Nanobody variants against an HCP-like protein

The target was an HCP-like protein from Glomeraceae: MASYSENISYYSSLIGYFYQHGIGCEIDGNKALEIFSDYAENGDNVSQYHLGNCYHNGGFNIKQDYNMAIEWYLKSSEGGNIKAMYKLGYCCDHGCGVTKDEKKAFELYLKSAEGGYKHAIKNVGVRYFNGQGTLKDENKAFEWHLRAAKKGHSTSQYFVANHYFYLDEEIAFYWVRKAAINGNIDAQFELAEYYLNNSINKDEKKAFKWYLRLANNYEYRAIYSVAKCYRDGIGIDKNLELSAIWFKKYIGEKDSFALNDFLNCSGYYSL

The starting nanobody, numbered sequentially rather than by an antibody scheme, was: QVQLVESGGGLVQPGRSLRLSCAASGYIFDSALWAWYRQAPGKQRELVASIFMYGYTNYADSVKGRFTISRDNGKNTVYLQMNSLKPEDTAVYYCNVPFLNYWGQGTQVTVSS

A model of the two together, with the target as the first chain:
Amino acid sequence: MASYSENISYYSSLIGYFYQHGIGCEIDGNKALEIFSDYAENGDNVSQYHLGNCYHNGGFNIKQDYNMAIEWYLKSSEGGNIKAMYKLGYCCDHGCGVTKDEKKAFELYLKSAEGGYKHAIKNVGVRYFNGQGTLKDENKAFEWHLRAAKKGHSTSQYFVANHYFYLDEEIAFYWVRKAAINGNIDAQFELAEYYLNNSINKDEKKAFKWYLRLANNYEYRAIYSVAKCYRDGIGIDKNLELSAIWFKKYIGEKDSFALNDFLNCSGYYSL
Amino acid sequence: QVQLVESGGGLVQPGRSLRLSCAASGYIFDSALWAWYRQAPGKQRELVASIFMYGYTNYADSVKGRFTISRDNGKNTVYLQMNSLKPEDTAVYYCNVPFLNYWGQGTQVTVSS
């Protein structure tokens, strides 16, 4: 009975989300709001969280109303929703519908983090480090980042990698690779640079692979790297036509002198 | 290909201050780990201070409370503010980006009475 009731609530909040984002239907913000409101009134904490977001952000036919957002986040939080706890912390932190209160914000972020919300875990780590709403405690800051890293939070994985670098370089690169796989952009750049430049573990094909992945996600710095890889045959067969295409994306199509200098390895682009 | 250039070293009296700068010739990621190392005559190179994402810093016990590391990502520059200098702080100071293995040439700091 509780399992069936929970399944119905789960599907109901998903249907509201589908209307909100146009998944399998046309976007219908009024229908989404109607569904969230109905189930939120009946105690569904996921719908209460979504309704809080609707009032927090505004949009469609709903006007932004931080007081209403707080009210629904509180109900959702009382039902155990760790994302709603995080949102309450955000509201306290920025004074949205409540007076700014860093200590209360930290308490709410900590509750969310203890519930396992990885964004809250990272936030708590940062706040322990800075003494923001809590007494500064660098050891606790690291422990919370490590906990987030173990739960797959890529930014915390990259943080842990930086921490270990001068303690144990093998552990540091283990965490850099995990962060890169899990989507951390800075880790992906560092891993590409590592594979390109490391005298023992040099692997130009892996370097090119990471640069290309970054460039396809429009990471400006990687677009130049890909153009250079095609120009010089680094990790991929040399291809001046593709090199020119990628370099034009980097500079725009307006500067034929820069393109010529690049392709001829002269002037500013000689190295 | 990025080069690191230290500046700000020199001869100073005990108790005085110096500020070291380390500028990179190219872009270094905002979240990158930067470090200052020093090497005194006849001694091994030792970590002095490091800074990485979110402003997290670490300091050697011998400099804690006297030295401050900071960074300016807009200038690709890291700084080491050295207050209350002692003769034992005399060394060549190097900046470094550990993951990329970039090292500066070093700048001499001499603290003598």
């Amino acid at each position: 009975m509780a399992s069936y009731s929970e399944n119905i609530s789960y599907y109901s909040s998903l249907i509201g989300y589908f209307y909100q984002h146009g998944i399998g239907c046309e976007i219908d913000g009024n229908k989404a709001l109607e569904i969230f409101s109905d189930y939120a009134e009946n105690g569904d904490n996921v719908s209460q969280y979504h309704l809080g977001n609707c009032y927090h952000n505004g949009g469609f036919n709903i006007k932004q109303d931080y007081n209403m957002a707080i009210e629904w986040y509180l109900k959702s939080s009382e039902g155990g929703n760790i994302k709603a706890m995080y949102k309450l912390g955000y509201c306290c932190d920025h004074g949205c519908g409540v007076t700014k209160d860093e200590k209360k914000a930290f308490e709410l972020y900590l509750k969310s983090a203890e519930g396992g919300y990885k964004h809250a875990i990272k936030n708590v780590g940062v706040r322990y480090f800075n003494g923001q709403g809590t007494l500064k405690d660098e050891n606790k800051a690291f422990e919370w980042h490590l906990r987030a890293a173990k739960k797959g939070h890529s930014t915390s994985q990259y943080f842990v990698a930086n921490h270990y670098f001068y303690l144990d370089e093998e552990i540091a690169f283990y965490w850099v690779r995990k962060a890169a796989i899990n989507g951390n952009i800075d880790a992906q750049f560092e891993l590409a640079e590592y594979y390109l430049n490391n005298s023992i573990n040099k692997d130009e094909k892996k370097a090119f692979k990471w640069y290309l992945r970054l460039a396809n996600n429009y990471e400006y710095r990687a677009i130049y790297s890909v153009a250079k890889c095609y120009r010089d045959g680094i990790g991929i067969d040399k291809n001046l036509e593709l090199s020119a295409i990628w370099f034009k994306k980097y500079i725009g199509e307006k500067d034929s002198f820069a393109l010529n200098d690049f392709l001829n390895c002269s002037g500013y682009y000689s190295l | 290909q990025v080069q690191l250039v230290e500046s700000g070293g020199g001869l100073v009296q005990p108790g005085r201050s110096l500020r070291l700068s380390c500028a990179a010739s190219g872009y270094i990621f905002d979240s990158a780990l930067w470090a200052w190392y020093r090497q005194a005559p006849g001694k091994q190179r030792e970590l002095v201070a490091s800074i990485f994402m979110y402003g997290y810093t670490n300091y050697a016990d011998s400099v804690k409370g006297r030295f401050t590391i900071s960074r300016d990502n807009g200038k690709n520059t890291v700084y080491l503010q050295m207050n209350s200098l002692k003769p034992e702080d005399t060394a060549v100071y190097y900046c470094n980006v550990p993951f990329l293995n970039y090292w500066g040439q070093g700048t001499q700091v001499t603290v003598s009475s």

Every structure and binding effect described here came from computation, and none was measured.

Variant 1. The takeaway for S31K was that predicted binding deteriorated sharply. In the starting design, Ser31 in the binder's CDR1 lay against target Tyr158 and hydrogen-bonded to target Asp186. With lysine, the nanobody could not be placed reliably, so its new contacts were unknown. A positive charge might seem a good partner for aspartate, but this spot probably suited a short hydrogen-bonding side chain better than a long one. The starting design remained the incumbent.

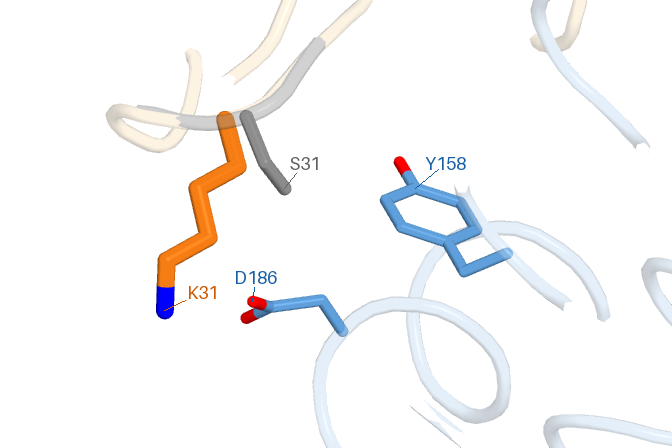
The S31K change, with the old side chain in gray, the new one in orange, and target Tyr158 and Asp186 in blue. Each close-up shows one of several predicted models, with close polar atoms joined by dashes; the discussion ignores those that don't recur across predictions.

Variant 2. With Y56T, binding to the target was expected to be far poorer. Tyr56 in CDR2 had rested against target Phe129 and Phe159 while hydrogen-bonding to target His145 and the backbone of Gly125. The threonine variant gave no trustworthy binding arrangement. Threonine also carries a hydroxyl, but it was presumably too short to reach the same partners, and it offered no ring to the phenylalanines. The change was dropped.

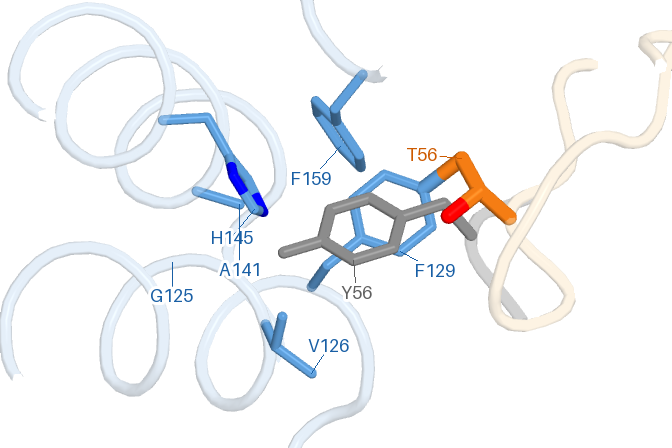
The Y56T change beside target Gly125, Phe129, His145 and Phe159.

Variant 3. After L33V, the computed affinity was much lower, and leucine stayed. Leu33 in CDR1 had made hydrophobic contact with target Phe165 and Tyr166, whereas the valine complex was too uncertain to interpret. Valine is also hydrophobic, but it is shorter and branches closer to the backbone, so it may have fallen short of those rings.

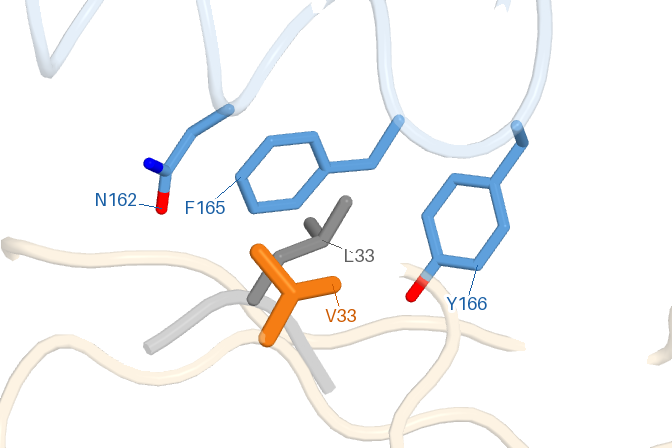
The L33V change near target Asn162, Phe165 and Tyr166.

Variant 4. For Y56I, the upshot was a steep decline in modelled binding. No dependable picture emerged of where isoleucine sat. It could supply hydrophobic bulk near target Phe129 and Phe159, but neither tyrosine's flat ring nor its hydrogen-bonding tip. This suggested that hydrophobicity alone was insufficient at this CDR2 position, and the incumbent stood.

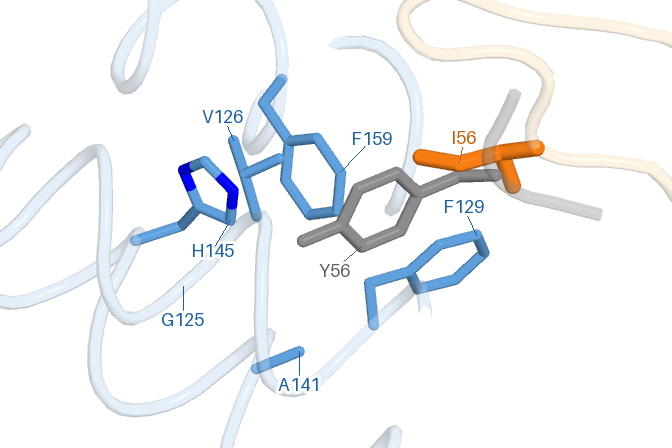
The Y56I change among target Gly125, Phe129, His145 and Phe159.

Variant 5. Once A35G was made, binding was predicted to be better. Ala35 in CDR1 had made no consistent contact with the target, and glycine only grazed target Tyr166. Nearby, however, the binder's framework residue Tyr37 gained a contact with Tyr166. Removing a methyl group may have let the two rings meet, which would make the benefit indirect. This variant became the incumbent.

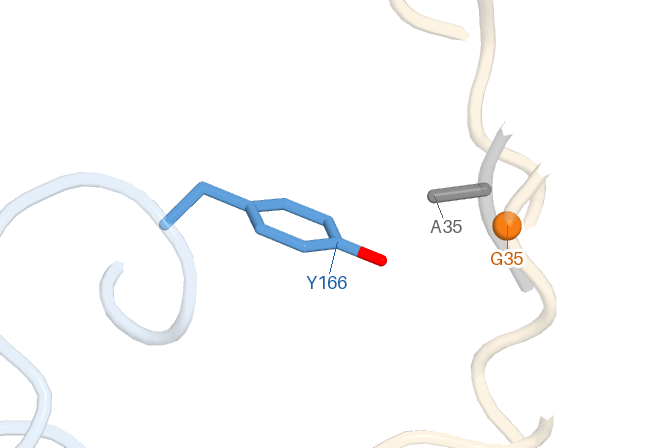
The A35G change next to target Tyr166.

Variant 6. After Y54S was added to the new incumbent, the predicted affinity was far lower. Tyr54 in CDR2 had nestled against target Lys122, Val126, His145 and Phe159. The serine variant had no reliable placement on the target. A small polar side chain probably could not cover the broad surface that the ring had spanned, and the change was discarded.

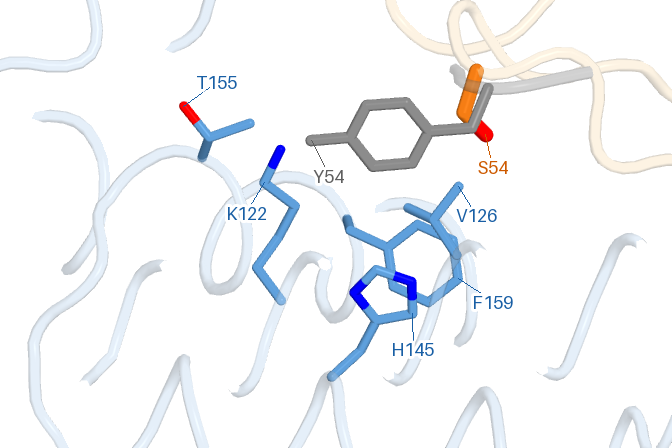
The Y54S variant laid onto the earlier design's pose, with target Lys122, Val126, His145 and Phe159.

Variant 7. The verdict on L100D was that computed binding deteriorated badly. Leu100 in CDR3 had leaned against target Glu190 and Glu193, and with aspartate the binding geometry became uncertain. An uncharged side chain can lie along the carbon portion of a glutamate, while another carboxylate tends to be repelled. Like charges were therefore a plausible cause, and the incumbent kept its leucine.

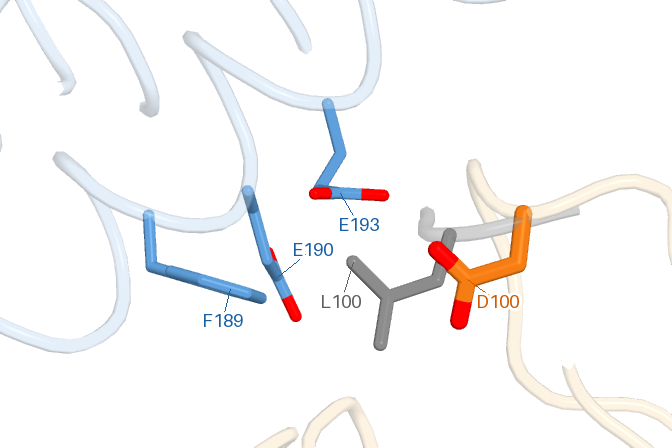
The L100D variant superimposed on the earlier design's pose, with target Phe189, Glu190 and Glu193.

Variant 8. With Y102P, binding was expected to be poorer. Tyr102 in CDR3 had only brushed target Glu193, and proline made no lasting contact. Other parts of the interface suffered too: binder Leu33 lost touch with target Phe165, and binder Phe99 with target Phe173. Proline restricts the backbone, so it may have shifted the loop and the way the nanobody sat. It was not kept.

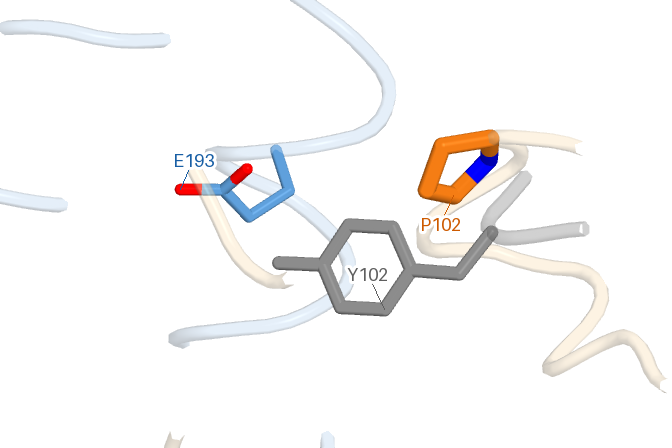
The Y102P change beside target Glu193.

Variant 9. After Y56L, the modelled affinity was much lower, leaving the incumbent in place. The complex was too uncertain to assign contacts to leucine. Unlike threonine and isoleucine, leucine does not branch at its first side-chain carbon, so that feature could not explain all the losses here. The likelier common cause was removal of the ring and the hydroxyl that had reached target Gly125 and His145.

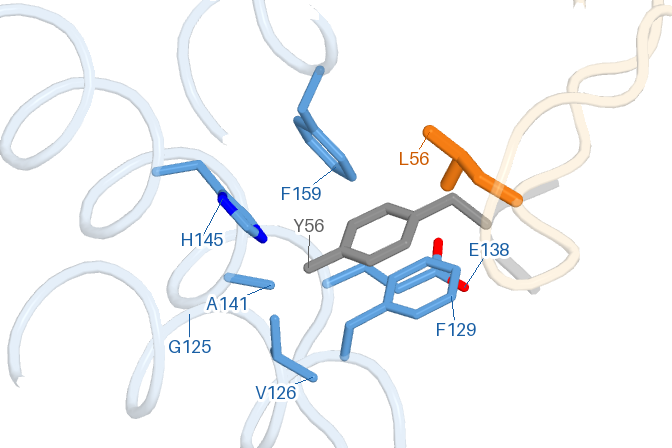
The Y56L change with target Gly125, Phe129, Ala141, His145 and Phe159.

Variant 10. The takeaway for P98G was that predicted binding improved. Pro98 in CDR3 had pressed against target Phe165 and Tyr166, while glycine only skimmed them, so the contacts did not explain the gain. One possibility was that a freer backbone let the loop seat neighboring binder Phe99 with less strain. The incumbent now carried A35G/P98G.

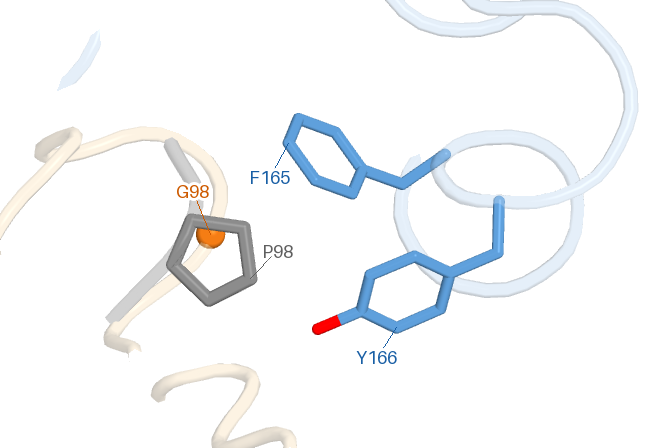
The P98G change near target Phe165 and Tyr166.

Variant 11. When F99L was made, binding was computed to be poorer. Phe99 in CDR3 had occupied a largely hydrophobic pocket formed by target Ala161, Asn162, Phe165, Ala172, Phe173, Val176 and Glu190. Leucine still touched Phe165, Val176 and Glu190, reached target Tyr194, and hydrogen-bonded through its backbone to Glu190, but it lost the rest of the pocket. Elsewhere, binder Leu33 gained contact with target Asn162, and binder Phe29 lost contact with target Arg221. The additions apparently did not compensate for a less completely filled pocket, and phenylalanine stayed.

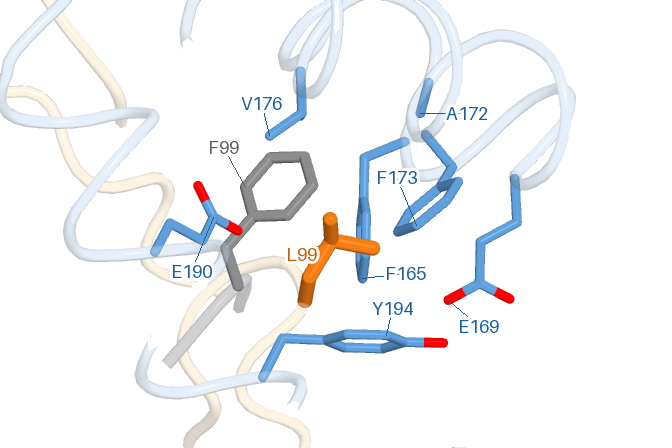
The F99L change among target Phe165, Ala172, Phe173, Val176, Glu190 and Tyr194.

Variant 12. After F52Q, the predicted affinity for the target was higher. Phe52 in CDR2 had lain against target Phe159 and Asn162. Glutamine preserved those contacts and added a hydrogen bond to the backbone of Phe159. Target Asn162 also gained a hydrogen bond with the backbone of binder Ser31 and a contact with binder Leu33. An amide probably suited this partly polar spot because it could both cover the surface and satisfy a backbone group. The incumbent became A35G/F52Q/P98G.

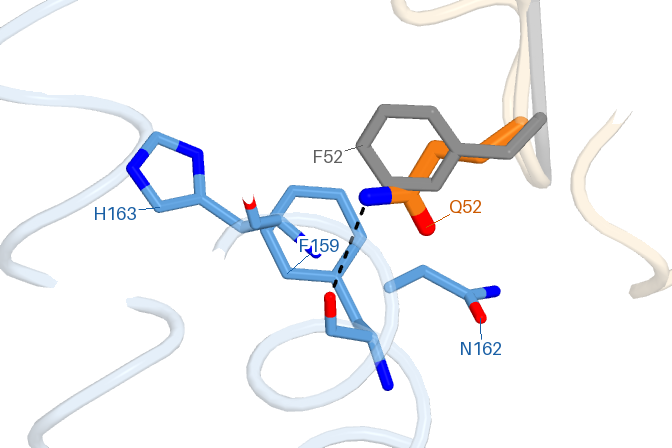
The F52Q change beside target Phe159, Asn162 and His163.

Variant 13. For Y56G, the result was a large deterioration in modelled binding. In the incumbent, binder Tyr56 lay against target Phe129, Ala141 and Phe159 and still hydrogen-bonded to Gly125 and His145. Glycine managed only a faint touch on Phe129. Binder Tyr54 picked up contact with that ring, but binder Gln52 lost both its packing and its hydrogen bond with target Phe159, and binder Leu33 parted from target Asn162. Tyr56 thus seemed to help position its neighbors as well, and it was retained.

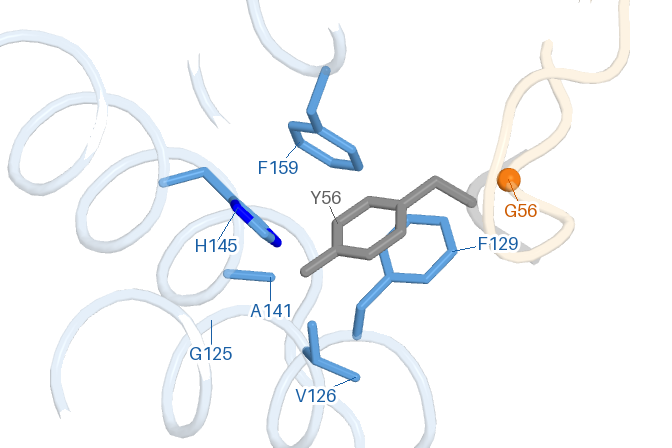
The Y56G change with target Gly125, Phe129, Ala141, His145 and Phe159.

Variant 14. With L100G, binding was expected to be comparable, so the incumbent was unchanged. Leucine's contacts with target Glu190 and Glu193 gave way to a hydrogen bond between the glycine backbone and target Asn197, while binder Phe99 gained contact with target Tyr194. These gains may have offset the loss. Since the side chain could be removed at little predicted cost, the earlier aspartate result more likely reflected added charge than missing bulk.

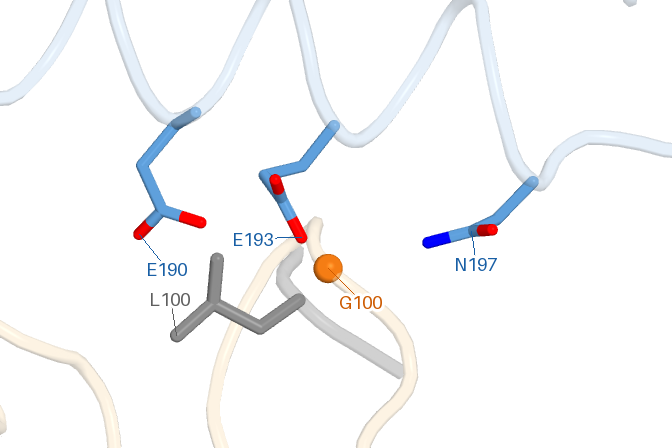
The L100G change near target Glu190, Glu193 and Asn197.

The best design overall was A35G/F52Q/P98G. It was predicted to bind far better than the starting nanobody, although its interface was modelled with only moderate confidence.

Its sequence was: QVQLVESGGGLVQPGRSLRLSCAASGYIFDSALWGWYRQAPGKQRELVASIQMYGYTNYADSVKGRFTISRDNGKNTVYLQMNSLKPEDTAVYYCNVGFLNYWGQGTQVTVSS

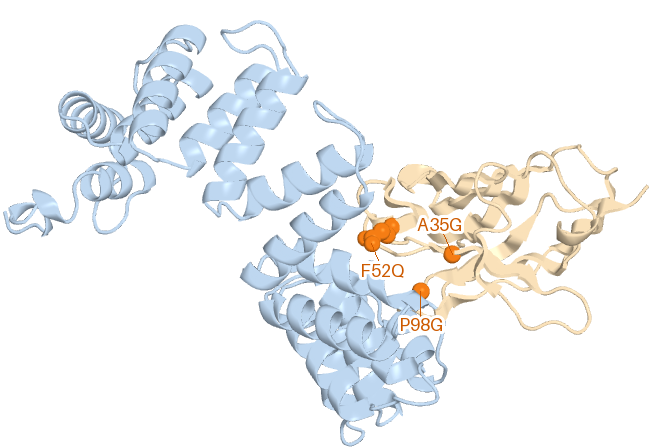
The whole final complex, with the target in pale blue, the binder in pale orange, and the side chains that differ from the start as orange spheres.

The predictions favored a binder with aromatic anchors against this target's helices. Binder Tyr54 covered the surface around target Val126 and Phe159, binder Tyr56 combined ring packing with hydrogen bonds to target Gly125 and His145, and binder Phe99 filled the pocket around target Phe173 and Val176. Around them, the preferred binder residues were a small hydrogen-bonding serine at 31, a leucine at 33 long enough to reach target Phe165 and Tyr166, and a glutamine at 52 able to engage the target backbone. Glycine was favored at binder positions 35 and 98, both near target Tyr166, perhaps for the room and flexibility it allowed.

Within the binder, the predictions argued against replacing the aromatic anchors with smaller side chains, shortening Leu33, or putting lysine at 31 or proline at 102. Position 100 accepted either leucine or glycine, but a negative charge there, facing target Glu190 and Glu193, appeared best avoided.